# Mutating a minibinder against a cupin domain

The target is a cupin domain-containing protein: MKIIKSESVSPFDNPHKVKAQKLLERDDISVNLITLEKGEGLKLHKTPVDVLFFILSGEGIVEIGEEKEKVKEGDLIESPANIPHRLENTGDKTFKFLVLKLKTAGGKDA

The starting minibinder is: MDEEELEALYDAAWDAAFDLMEEMNNGNQGGDDDDDDDDDSNDVKEIIELIDRIDDNEDDPEILRKLLEELLRLIQRIRAKRRRRKKS

Co-folded model of the target and the binder:
């Protein structure tokens, strides 16, 4: 059994300039924890693999393609490969969520 | 039409930068006095400086394209260097 404690994972620098921690990296899946302070967000962007977002705390908006919805703690969001996605903290509290990249055989060279 | 191609280039560069910077953090876990830490720190700084230049030039599509292509080349060079180091 392996337990990864998020409080022990150092954040890494990234082009979105937000707090990002890599919790798990495998050939088939990666799991990042994103922490957005008030007013921060992930810029509108495409990824070449399917992505899931799971909201751990706080609230915000998510935009997938032309669809835009408010999301909160406990929500799971599907973001298909190559469809633009964006998230933004619109609340007063820290907005935290997992980003799960579902790596397929087609994405191994990306 | 050119805007769509530029947007695709932006998406590719941003995703590739994110993945590489994420990987460099894994390679530098622990912060040991290995020579790899100094190289990766300089590489991260280079990426960040280029990202800042891209942000400063969002309004100029020709410059933006040039910078995004430069970022992708930088990422490729860093990945090739890291691949050689893993084999040693």
């Amino acid at each position: 059994m392996k337990i990864i404690k998020s409080e022990s994972v150092s954040p890494f620098d990234n082009p979105h300039k937000v707090k990002a921690q890599k919790l798990l990296e495998r050939d088939d899946i990666s799991v990042n924890l994103i922490t957005l302070e008030k007013g921060e967000g992930l810029k509108l962007h495409k990824t070449p693999v399917d992505v899931l977002f799971f909201i751990l705390s706080g609230e915000g908006i998510v935009e997938i393609g032309e669809e835009k919805e408010k999301v909160k703690e406990g929500d799971l969001i599907e973001s298909p490969a190559n469809i633009p996605h964006r998230l933004e903290n619109t609340g007063d509290k820290t907005f935290k969520f997992l980003v799960l990249k579902l790596k397929t055989a087609g994405g191994k060279d990306a | 039409m050119d805007e769509e191609e530029l947007e695709a280039l932006y998406d590719a560069a941003w995703d590739a930068a994110f993945d590489l910077m994420e990987e460099m953090n894994n390679g530098n876990q622990g912060g040991d006095d290995d020579d790899d830490d100094d190289d990766d720190s300089n590489d991260v700084k280079e990426i960040i400086e280029l990202i800042d230049r891209i942000d400063d030039n969002e309004d100029d599509p020709e410059i933006l394209r040039k910078l995004l292509e430069e970022l992708l080349r930088l990422i490729q060079r860093i990945r090739a260097k890291r691949r050689r180091r893993k084999k040693s």

All structures and binding outcomes described here come from a model, and none has been measured.

## Along the binder's helices

The first design carries Asp11Leu/Glu22Leu. The model cannot place the starting binder reliably, so neither original residue has known partners. Predicted affinity is about the same, the placement stays uncertain, and the starting sequence remains the working design.

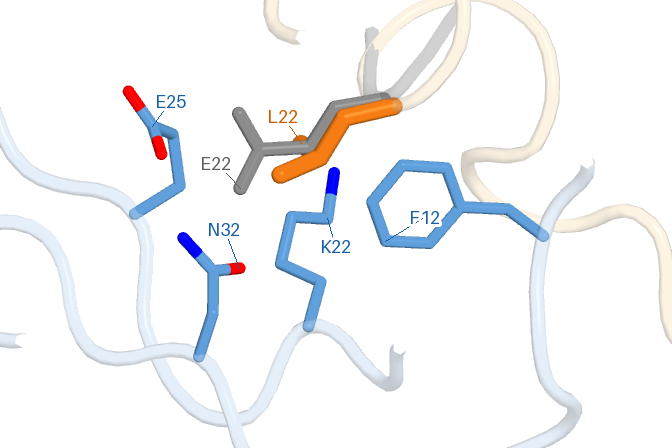
Glu22Leu near target Phe12, Lys22 and Glu25, with the old side chain gray, the new one orange and target residues blue. In every panel, a dashed line is a polar contact in that particular model; the text follows the consensus of the predictions, so the two can differ.

Ala8Asp/Ala12Ser/Glu22Gly is made on the same unplaced binder. It is predicted to improve binding and becomes the working design. Asp8 forms a salt bridge with target Lys46, Ser12 has no lasting contact, and Gly22 grazes target Phe12 and Lys22. The added charge pair or the removal of glutamate may help, but their effects cannot be separated.

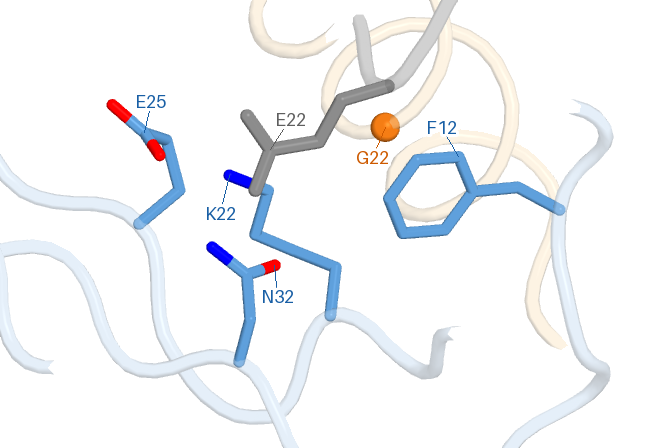
Glu22Gly with target Phe12, Lys22, Glu25 and Asn32.

Asn25Gly removes a side chain that hydrogen-bonds to the backbone of target Ser10 and rests on target Phe12. The mutation is predicted to be harmless, but is not kept. Glycine only brushes Phe12, suggesting that the asparagine's contacts add little.

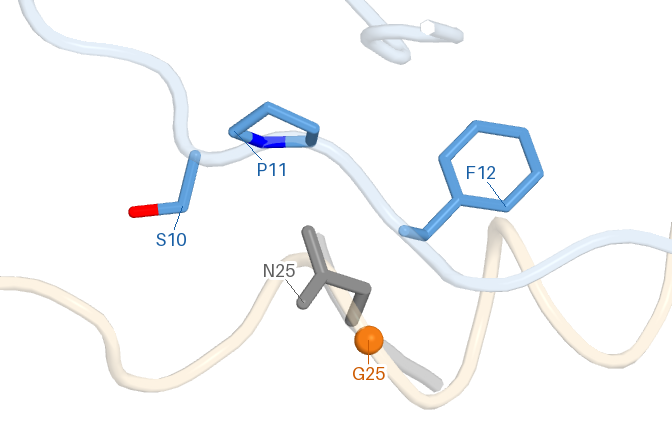
Asn25Gly beside target Ser10, Pro11 and Phe12.

Glu23Gln neutralizes an acid lying against another acid, target Glu25. Predicted affinity hardly moves, and Glu23 stays. Glutamine still touches Glu25, so the repulsion it relieves is probably mild.

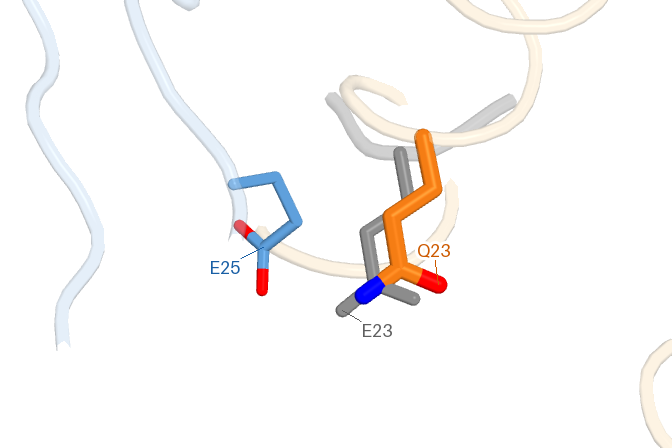
Glu23Gln beside target Glu25.

On the second helix, Asp52Tyr replaces the salt-bridge partner of target Lys17. This design is about as likely to bind, by the model, and is set aside. Tyrosine finds no stable partner. The lost bridge may be worth little, as is common for charge pairs exposed to water.

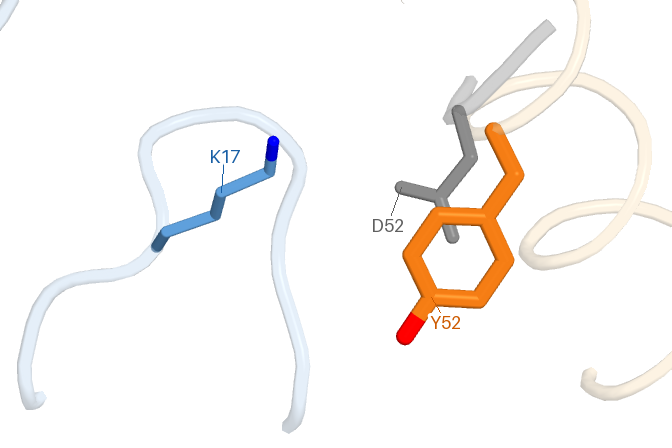
Asp52Tyr with target Lys17.

## Around the target loop from Ser10 to His16

Trp14Tyr/Asp19Glu/Ile51His alters both helices. Trp14 lies against target Pro15 and His16, Asp19 pairs with target Lys101, and Ile51 also meets Pro15. Predicted affinity decreases, and the mutations are dropped. With no reliable placement, the cause is unclear, although polar histidine may suit the proline ring less than isoleucine does.

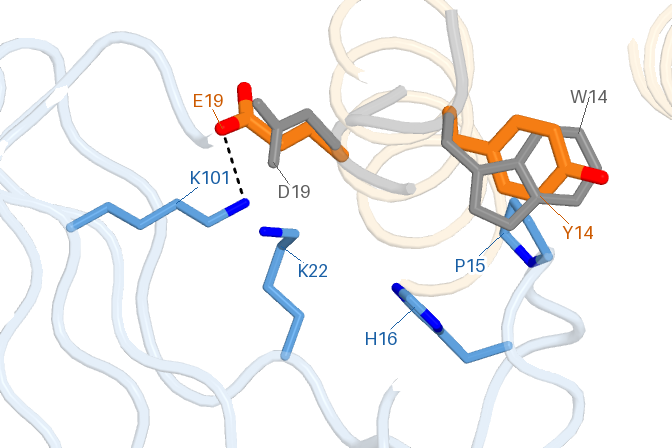
Asp19Glu and Trp14Tyr with target Pro15, His16, Lys22 and Lys101.

Glu23Asp/Asn25Gly shortens the acid beside target Glu25 and removes the amide that meets target Ser10 and Phe12. Expected binding is essentially unchanged, so the working design stands. Asp23 gains a salt bridge to target Lys22 but remains near Glu25, while Gly25 skims Phe12. Neither exchange seems to matter much.

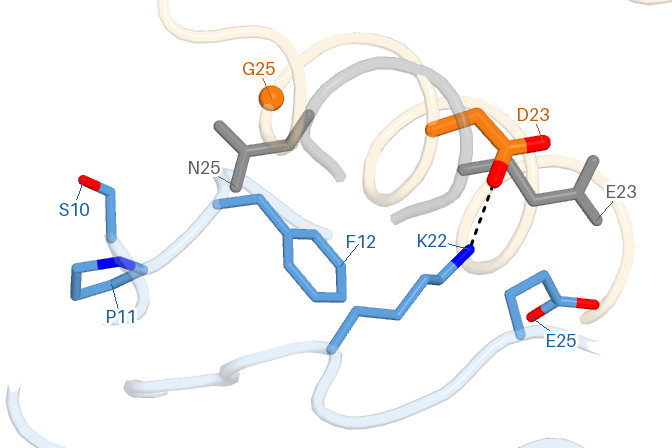
Glu23Asp/Asn25Gly with target Ser10, Phe12, Lys22 and Glu25.

In Ala17Ile/Phe18Val/Ile51Tyr, all the original residues reach target Pro15, Ala17 only faintly. Phe18 also nestles against target Phe12, Asn14, His16, Ala20 and Asn32. The design is expected to be a weaker binder and is discarded. Its position is unresolved. Valine plausibly leaves the ring's space unfilled, though the larger residues at 17 and 51 could also crowd the loop.

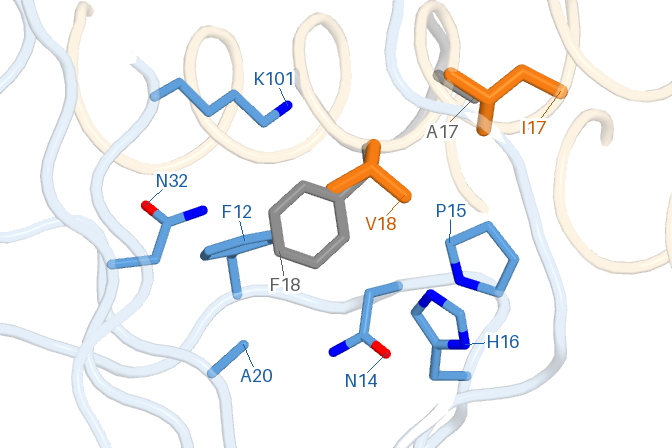
Phe18Val and Ala17Ile among target Phe12, Asn14, Pro15, His16, Ala20 and Asn32.

Asp11Trp/Phe18Thr/Asn25Ile replaces the same ring, along with Asp11, which touches target His45 and Lys46, and Asn25, which meets target Ser10 and Phe12. The combination is predicted to impair binding and is not retained. No dependable complex emerges. Loss of the aromatic ring is again a possible cause, but not an isolated one.

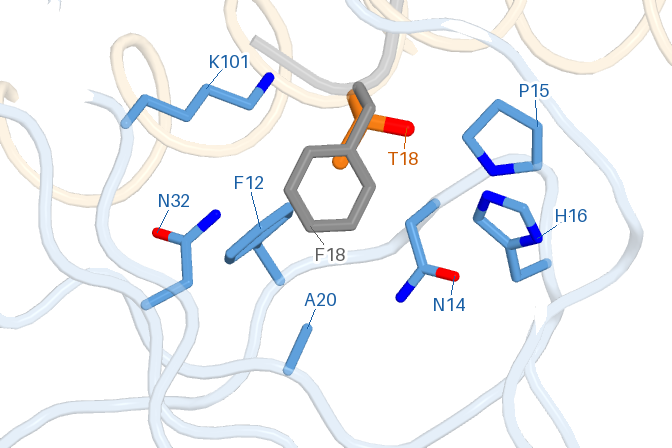
Phe18Thr among target Phe12, Asn14, Pro15, His16, Ala20 and Asn32.

Asp8Trp/Met21Arg/Glu23Tyr changes the acid paired with target Lys46, the methionine lying on target Asp13 and Asn14, and the neighbor of target Glu25. Predicted affinity decreases sharply, leaving the working design in place. The model settles on no arrangement. Losing a salt bridge while adding bulky side chains may be more than this face accommodates.

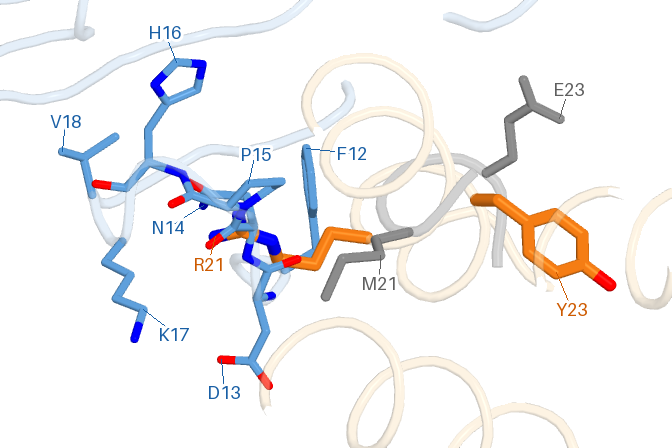
Met21Arg and Glu23Tyr, overlaid on the working design's pose, with target Phe12, Asp13, Asn14 and Pro15.

Ala17Lys/Glu23Arg/Ile48Tyr affects a glancing contact with target Pro15 and closer ones with target Glu25 and Asp13, respectively. This design is far less likely to bind, by the model, and is rejected. Its contacts cannot be assigned. Although arginine could in principle pair with Glu25, the larger side chains may together obstruct docking.

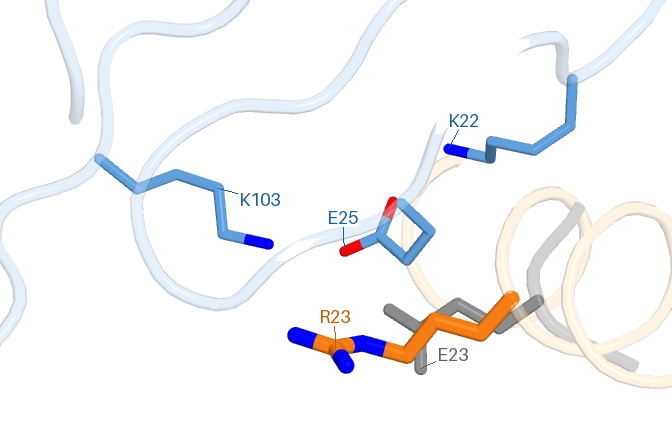
Glu23Arg, overlaid on the working design's pose, with target Lys22, Glu25 and Lys103.

Glu23Asp/Asn28Met changes the acid next to target Glu25 and an asparagine with no regular partner. Predicted affinity holds level, and neither mutation is adopted. Met28 makes no lasting contact, and Asp23 again bridges to target Lys22, perhaps to little effect because Glu25 is still close.

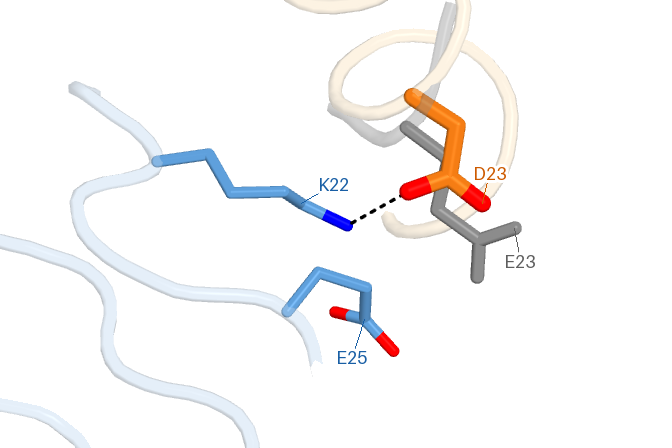
Glu23Asp with target Lys22 and Glu25.

Ala17Ile/Met21Phe/Ile51Val reshapes nonpolar residues along the loop: Ala17 and Ile51 at target Pro15, and Met21 at target Asp13 and Asn14. The set is predicted to be harmful and is left behind. The binder's placement becomes uncertain. Since every replacement is also nonpolar, shape probably matters here as well as hydrophobicity.

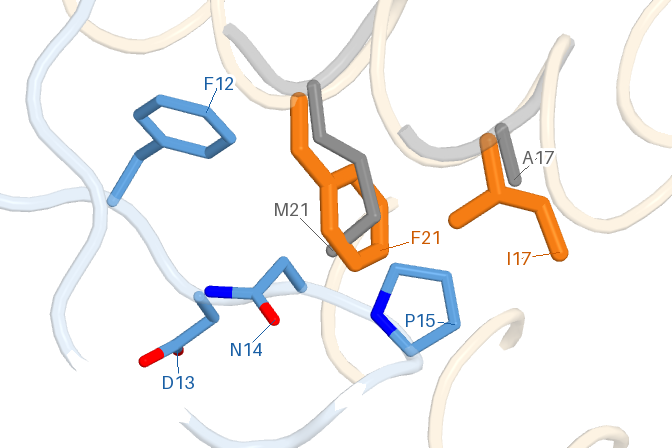
Met21Phe and Ala17Ile with target Phe12, Asp13, Asn14 and Pro15.

## Target Lys43 to Pro48 and the neighboring surface

Asp11Leu, now made alone, replaces an acid that lies on target His45 and Lys46 and hydrogen-bonds to the Lys46 backbone. Predicted affinity increases greatly, and this becomes the working design. Leu11 keeps both neighbors, adds target Leu44 and Pro84, and bonds to Lys46 backbone to backbone. Binder Asp15 also settles against His45 and Lys46, and binder Met21 against target Pro15.

Leucine probably covers a nonpolar patch without the cost of burying a charge. It brought no predicted gain alongside Glu22Leu in the starting sequence, so its benefit appears to depend on the rest of the binder.

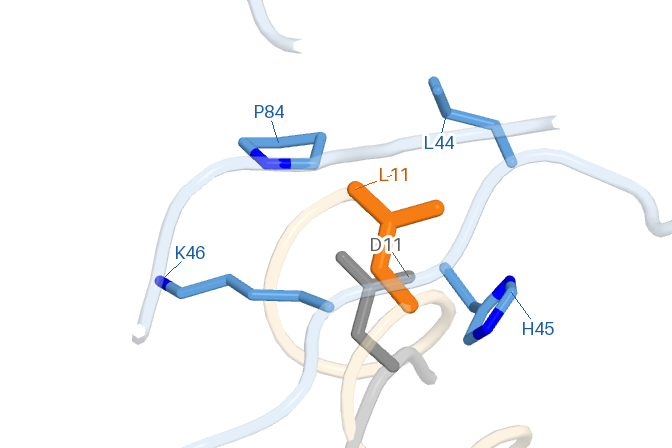
Asp11Leu with target Leu44, His45, Lys46 and Pro84.

Asn26Met/Ile51Leu changes a residue in light contact with target Lys22 and another resting on target Pro15. The result is expected to be a weaker binder and is not pursued. Met26 lies more fully against Lys22 and Leu51 still meets Pro15, while binder Asp55 loses a salt bridge to target Lys43. These contacts do not clearly explain the decline.

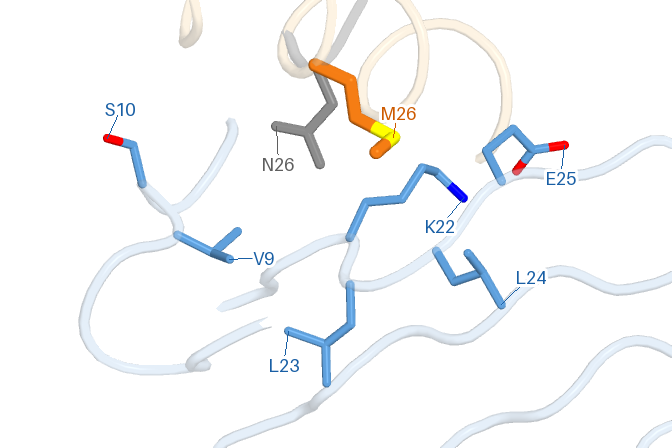
Asn26Met near target Val9, Ser10, Lys22 and Glu25.

Asp2Ser/Trp14Met replaces a loop residue with no steady partner and the large ring on target Pro15 and His16. The pair is predicted to be helpful and joins the working design. Ser2 remains unengaged, Met14 only grazes Pro15, and binder Met21 and Asp55 lose their respective contacts with target Pro15 and Lys43. No new contact accounts for the gain. A slimmer residue at 14 might let the helix seat better, but neither mutation is tested alone.

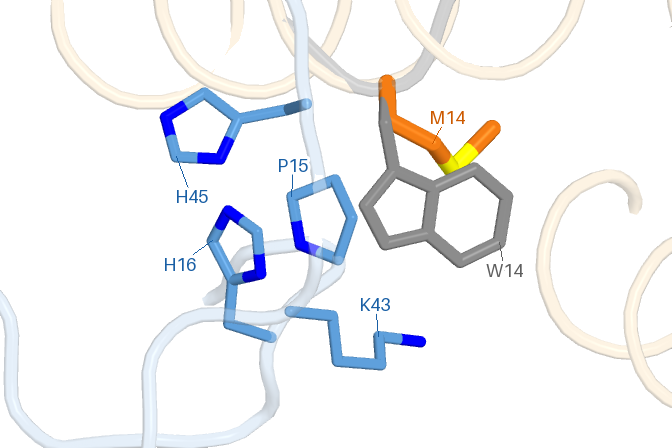
Trp14Met with target Pro15, His16, Lys43 and His45.

Asp15Tyr replaces an acid that fits against target His45, Lys46 and Thr47, hydrogen-bonds to Thr47 and forms a salt bridge with target Lys101. It is predicted to impair binding severely, so Asp15 stays. Tyrosine contacts target Thr47, Pro48 and Lys101, offering the lysine a hydrogen bond in place of a charge. Binder Phe18 loses target Asn32 and Ile34, and binder Glu23 parts from target Glu25, though binder Asp55 regains its bridge. The ring probably shifts the helix as well as breaking up a polar network.

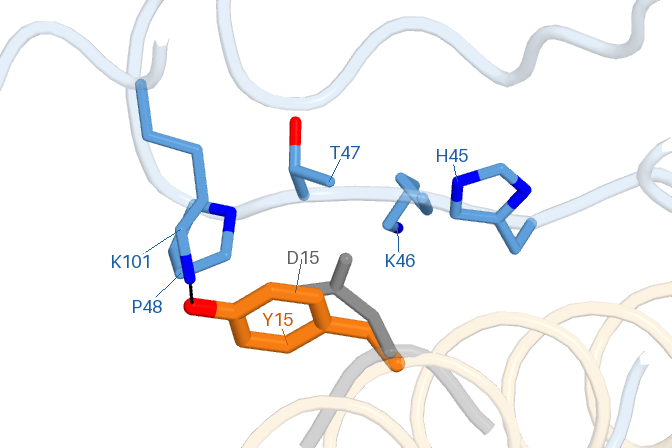
Asp15Tyr with target His45, Lys46, Thr47, Pro48 and Lys101.

Asp8Asn/Asp15Pro/Ile51Arg removes the acids paired with target Lys46 and Lys101 and the isoleucine on target Pro15. This design is expected to be a much weaker binder and is abandoned. The model gives it no trustworthy position. Lost salt bridges, a proline within a helix and a charge at a nonpolar contact could each contribute.

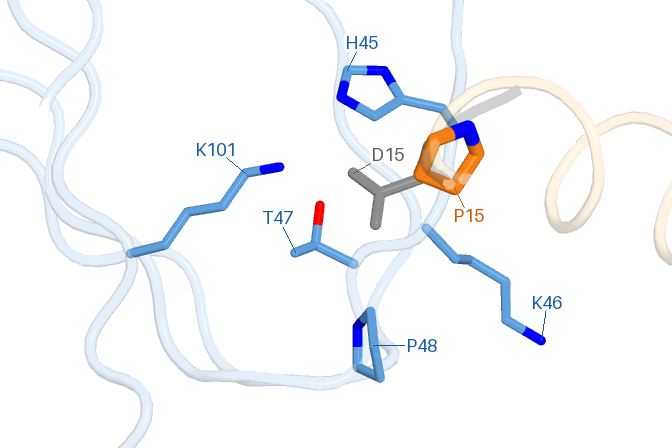
Asp15Pro with target His45, Lys46, Thr47, Pro48 and Lys101.

## The whole interface

The best design carries Asp2Ser/Ala8Asp/Asp11Leu/Ala12Ser/Trp14Met/Glu22Gly. Its interface is confidently predicted, and it is far more likely to bind, by the model, than the starting binder.

Its sequence is: MSEEELEDLYLSAMDAAFDLMGEMNNGNQGGDDDDDDDDDSNDVKEIIELIDRIDDNEDDPEILRKLLEELLRLIQRIRAKRRRRKKS

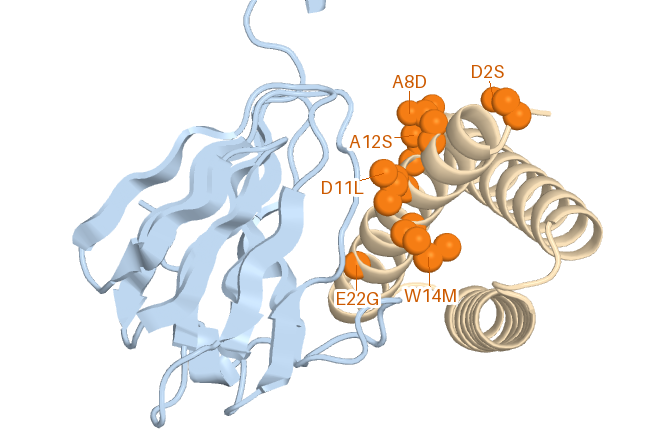
The final complex, with the target pale blue, the binder pale orange and side chains that differ from the start as orange spheres.

The predictions favor a binder helix that combines fitted nonpolar side chains with acids facing target lysines. The clearest evidence supports leucine at 11, against target Leu44 and Pro84, and aspartate at 15, bonded to target Thr47 and Lys101. Combined mutations suggest keeping aromatic Phe18, nonpolar Met21 and Ile51, and small Ala17 along the target's Pro15 loop, with Asp8 and Asp19 facing target Lys46 and Lys101. Smaller residues at 14 and 22 accompany predicted gains, while binder positions 23, 25 and 52 tolerate the single mutations tried.

The predictions disfavor tyrosine at 15 and, less directly, proline in that helix, a small residue at 18, and added bulk or positive charge against the target's Pro15 loop.